# Designing a minibinder against a bacterial 3-hydroxyacyl-CoA dehydrogenase NAD-binding domain-containing protein

Our target is a bacterial 3-hydroxyacyl-CoA dehydrogenase NAD-binding domain-containing protein.

Target sequence: MSSIHKVTVLGTGVLGSQIAFQTAFSGFDVVAYDIRDEILEKAKSLFSSLAETYKQDGVAGAAEGKAEKALENLTYSSDLADAVKDADLVIEAIPEVLKLK

Starting binder: SPADRLVVVPIFVGGPPDPEFEARLEPLYASYPERREIDIPLPPRVPLSRVREIVDRALEEAQQ

Backbone model:
Amino acid sequence: MSSIHKVTVLGTGVLGSQIAFQTAFSGFDVVAYDIRDEILEKAKSLFSSLAETYKQDGVAGAAEGKAEKALENLTYSSDLADAVKDADLVIEAIPEVLKLK
Amino acid sequence: SPADRLVVVPIFVGGPPDPEFEARLEPLYASYPERREIDIPLPPRVPLSRVREIVDRALEEAQQ
Repeated sequence: MSSIHKVTVLGTGVLGSQIAFQTAFSGFDVVAYDIRDEILEKAKSLFSSLAETYKQDGVAGAAEGKAEKALENLTYSSDLADAVKDADLVIEAIPEVLKLK
Repeated sequence: SPADRLVVVPIFVGGPPDPEFEARLEPLYASYPERREIDIPLPPRVPLSRVREIVDRALEEAQQ
């Protein structure tokens, strides 16, 4: 009996997208949150790439549909209050500020 | 009681956090004063296998 079914991941950078995808791959309903819709559109490409990487790496179940199911378990929101209102768990993966020098 | 309305697992790697992102979160966290926070320290570069462990640990600790 699990009390956690819905997980919200705050941040869709490289680490945040990996966390959100793995959580969805494990069978949870996941909301991927970021501050702007354009960031979330880029995150969709990151998630598609992760699904392929899981299959290429031989992650158990990935080649048998589990990677695609993970993509189905993901939803997106740039409205923070809405993103967390039904969450059982919030994972904060705040993006780093990287300066090019 | 471990029955919190919001469980937060801060996961931070590398340089300073994005201040716009943090400012967005501050009012939300103020509305959940009873939240649990579970710290999982990370090195700057995290291989995919460690991400799986991090997620499993966060889920396990959140259920305690």

Every structure here, and every verdict on whether an edit helps, hurts or preserves binding, comes from computation rather than measurement.

Round 1. We begin with V9→I and R50→E. On the binder's strand, V9 makes backbone hydrogen bonds to target V90 and E92, while R50, in the second helix, has no lasting contact. The calculation favors the pair, which gives us a new incumbent. I9 keeps those bonds and adds packing against target L89 and I91, and E50 stays clear of the target. The larger side chain plausibly fills a hydrophobic space, though we cannot divide the credit between the edits.

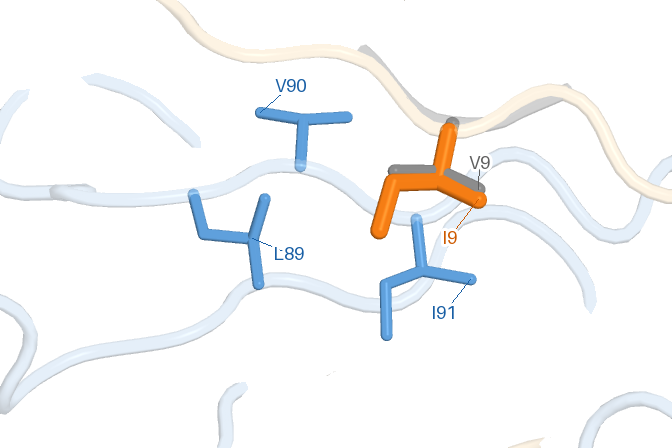
V9→I beside target L89, V90 and I91, with the old side chain gray, the new one orange and target residues blue. Throughout, dashed lines are the polar contacts of just the one model drawn; the text goes by what most predictions agree on, which may be fewer bonds.

Round 2. Next is L6→I, at a strand position that rests against target V90. The calculation has no preference, so the incumbent stays. I6 also rests on V90, suggesting that either hydrophobic shape serves here.

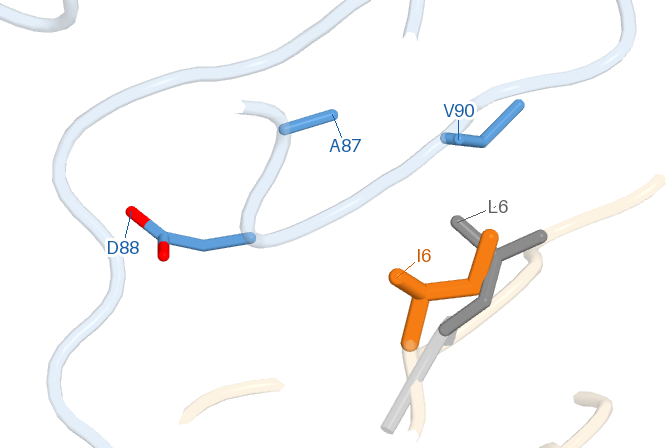
L6→I with target A87, D88 and V90.

Round 3. Now we combine L6→N with V8→L. L6 lies against target V90, and its strand neighbor V8 only grazes V90 and E92. By the model, this design is less likely to bind, and we drop it. The binder shifts: L8 meets target V90 and L100, while N6 merely brushes A87 and D88. A polar amide is probably a poor substitute for leucine beside V90, but the bulkier L8 could also be responsible.

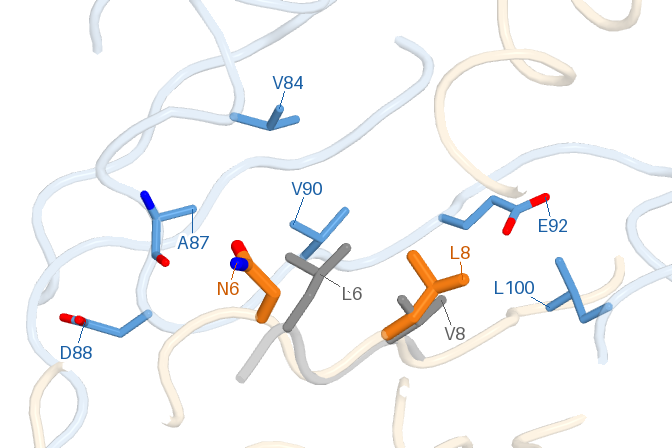
L6→N and V8→L with target V84, A87, D88, V90, E92 and L100.

Round 4. D18→G changes the loop after the binder's strand, where D18 forms a backbone hydrogen bond with target P95 and leans on V97. Predicted binding is about the same, and we keep the incumbent. G18 hardly reaches either residue, and binder F21 loses target L10, G11 and P95. These contacts appear to be dispensable.

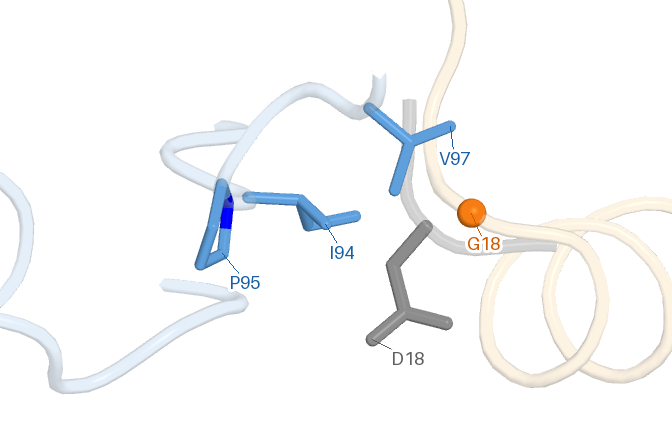
D18→G with target I94, P95 and V97.

Round 5. We try F21→I and R52→V. In the first helix, F21 sits among target L10, G11, Y33, I35, I94 and P95; in the second, R52 lies along Q22 and Y54. The calculation strongly disfavors this pair, and it is discarded. The model cannot place the binder reliably, so we have no new contacts to read. Both edits bring in smaller, beta-branched side chains that suit helices less well, and either might do the damage.

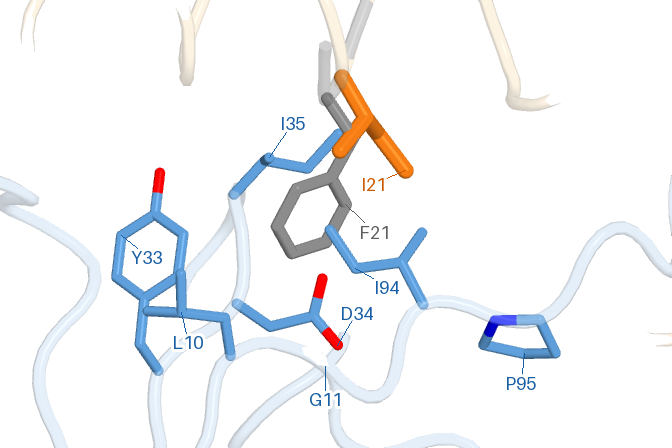
F21→I with target L10, G11, Y33, I35, I94 and P95.

Round 6. Back in the loop, P17→N replaces a proline that just skims target I94 and P95. The model sees little difference, and the incumbent stands. N17 is similarly loose beside target P95 and V97, so the rigid ring seems to contribute little.

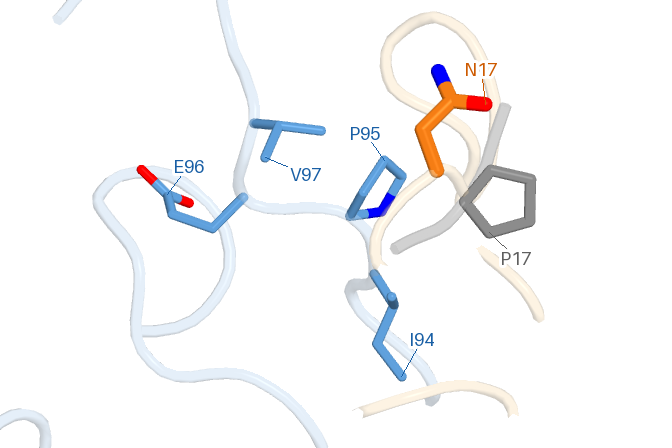
P17→N with target I94, P95, E96 and V97.

Round 7. E22→I concerns a glutamate in the first helix that sits near another negative charge, target E92. The calculation is indifferent, and E22 stays. The isoleucine removes the pairing of like charges but scarcely reaches target I94. Perhaps the repulsion is mild, or its relief is offset by an exposed hydrophobic group.

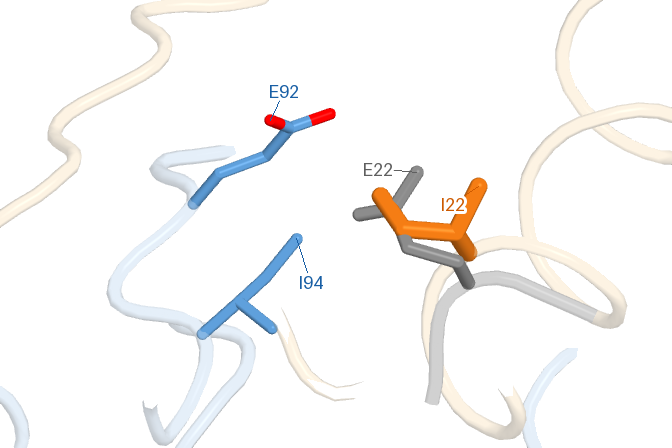
E22→I with target E92 and I94.

Round 8. Here we make R24→Y and L59→Q. R24, in the first helix, lies against target I35 and hydrogen-bonds to its backbone. L59, in the second, nestles against T23 and F28. The result is much less likely to bind, by the model, and we set it aside. No dependable pose emerges. Glutamine may be too polar beside target F28, or tyrosine may fit badly in place of the flexible arginine.

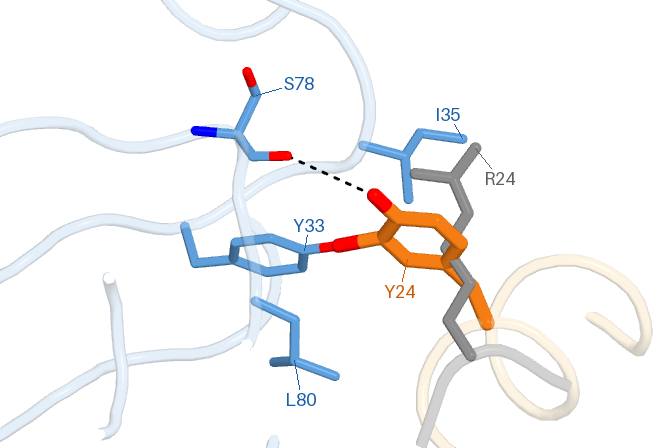
R24→Y with target Y33, I35, S78 and L80.

Round 9. F12→Y adds a hydroxyl to a strand residue that only brushes target I94 and E96. The calculation strongly favors it, and this becomes the incumbent. Y12 itself has no persistent contact. Further along the strand, binder L6 gains target L89, V7 gains a backbone bond to D88, and V8 meets E92. Meanwhile binder V13 loses target E96, and F21 loses G11 and I35. The strand may be seated better, but the contacts do not explain how a hydroxyl achieves that.

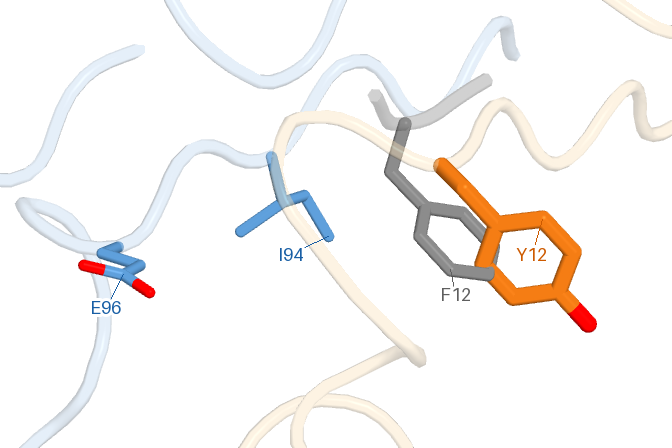
F12→Y with target I94 and E96.

Round 10. We pair Y32→S with L59→Y. From a binder loop, Y32 hydrogen-bonds to the backbone of target V84, D86 and A87, while L59 still rests on T23 and F28. By the model, binding becomes far less likely, so neither edit survives. There is no trustworthy pose to inspect. Serine is probably too short to reach that backbone, and tyrosine may crowd position 59. Both replacements of L59 so far come with a second edit, so its role remains unproven.

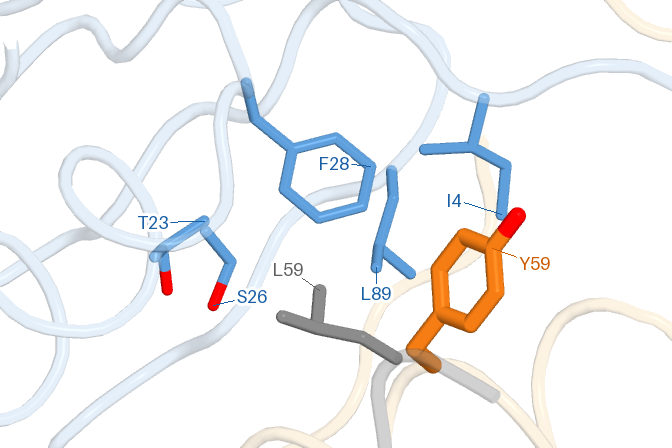
L59→Y with target I4, T23, S26, F28 and L89.

Round 11. R5→E reverses a charge at the start of the strand, where R5 lightly touches target M1, S2, A87 and D88. The computed verdict is a draw, and the incumbent remains. E5 gains a hydrogen bond to target S2, but charge seems to matter little at this fringe.

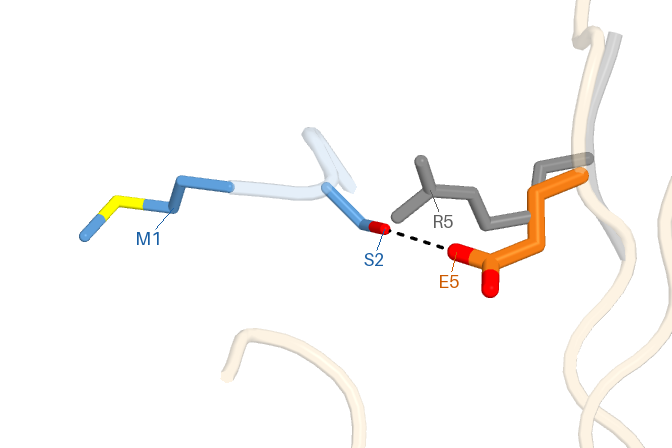
R5→E with target M1 and S2.

Round 12. With I11→W, we enlarge a strand residue that sits against target I91 and shares backbone hydrogen bonding with E92. This is heavily disfavored by the calculation, and we keep isoleucine. W11 loses both contacts and only grazes target I94. Binder L6 also loses target L89 and V7 its bond to D88, despite new backbone bonds from the binder's loop to P95 and V97. The indole is probably too large and disturbs the strand pairing.

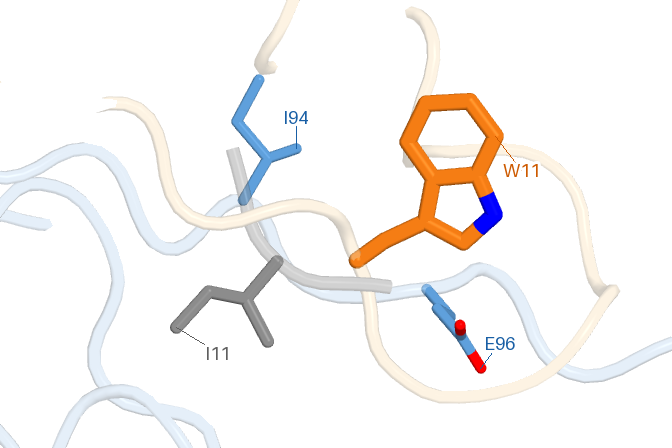
I11→W with target I94 and E96, the old binder laid onto the new pose.

Round 13. P10→Y replaces a proline within the strand that makes only glancing contact with target E92. The model finds this design more likely to bind, and it takes over as incumbent. Y10 lies against E92, binder I11 gains target I19 and a backbone bond to I94, and Y12 now rests on I94. Proline restricts the backbone and lacks an amide hydrogen, so replacing it may let the strand pair further along the target.

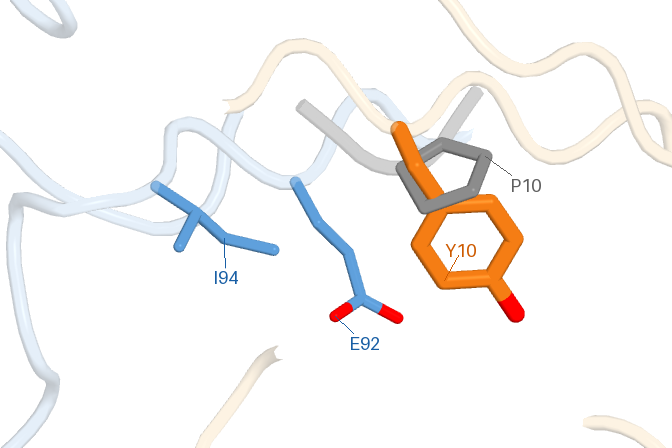
P10→Y with target E92 and I94.

Round 14. In the second helix, L48→Q changes a leucine that touches target Q18, L50 and Y54. The calculation rates the two designs about equally, and L48 stays. Q48 retains only target Q18, which suggests that the other contacts carry little weight.

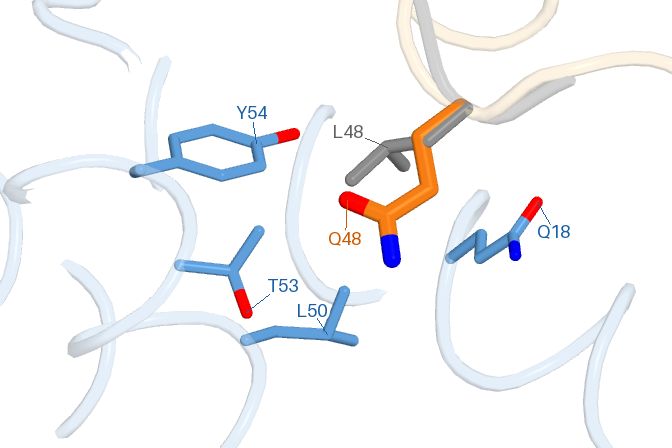
L48→Q with target Q18, L50, T53 and Y54.

Round 15. Now come F21→L and V51→I, one in each helix. F21 currently contacts target Y33 and L80, and V51 contacts Q18. Predicted binding hardly moves, so the incumbent holds. L21 keeps L80, I51 keeps Q18, and binder L42 loses target L15. In this design, position 21 apparently can do without an aromatic ring.

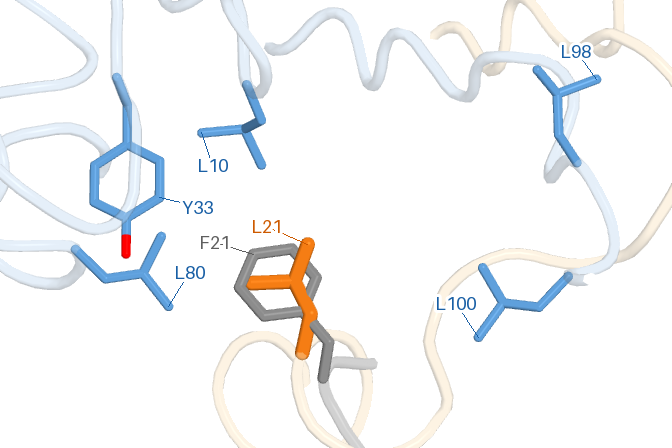
F21→L with target L10, Y33, L80, L98 and L100.

Round 16. V7→N alters a strand residue that lies on target L89 and makes backbone hydrogen bonds to D88 and V90. The calculation disfavors it, and we retain valine. N7 preserves the backbone bonds but loses the L89 packing, and binder Y32 loses its bond to target D86. Backbone pairing alone seems insufficient here: valine supplies a nonpolar surface and also suits a strand better.

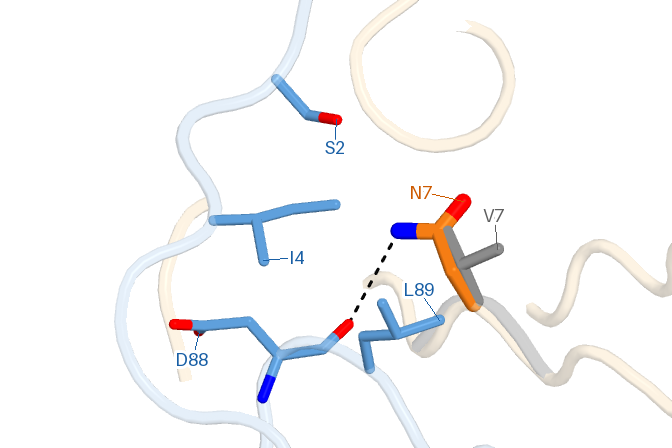
V7→N with target S2, I4, D88 and L89.

The best design overall is the incumbent from round 13, carrying V9→I, P10→Y, F12→Y and R50→E. By the model, it is far more likely to bind than the starting design, and its interface is predicted with confidence.

Final binder: SPADRLVVIYIYVGGPPDPEFEARLEPLYASYPERREIDIPLPPRVPLSEVREIVDRALEEAQQ

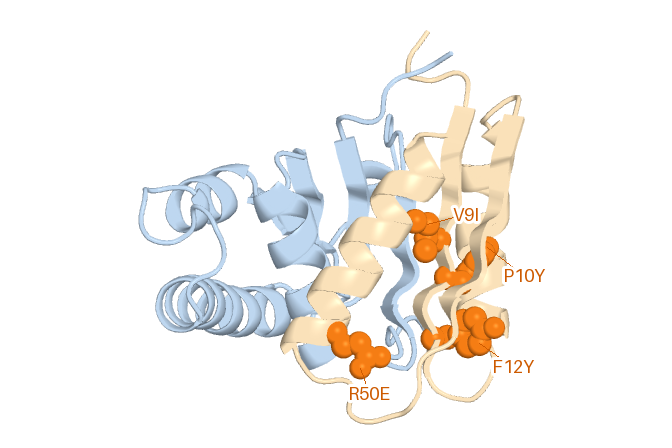
The final complex, with the target pale blue, the binder pale orange and the side chains that differ from the start as orange spheres.

So what does this target want? The predictions favor a binder strand paired along target D88 to I94, with compact hydrophobic side chains at binder positions 7, 9 and 11 facing target L89, I91 and I19. Leucine or isoleucine suits position 6, against target V90. Tyrosine is preferred to proline at 10 and to phenylalanine at 12. Asparagine at 7 and, especially, tryptophan at 11 are to be avoided.

Around that strand, the favored design sets hydrophobic F21, L25 and L28 against target L80, and Y29 hydrogen-bonds to target E92. It also keeps R24 on target L80, Y32 reaching the backbone around V84 to A87, R52 along Q22 and Y54, and L59 against T23 and F28. Those last residues are prudent to preserve, though the evidence comes only from paired edits. The predictions tolerate the changes tried at binder positions 5, 17, 18, 22 and 48, and the clearest computed gains come from the strand.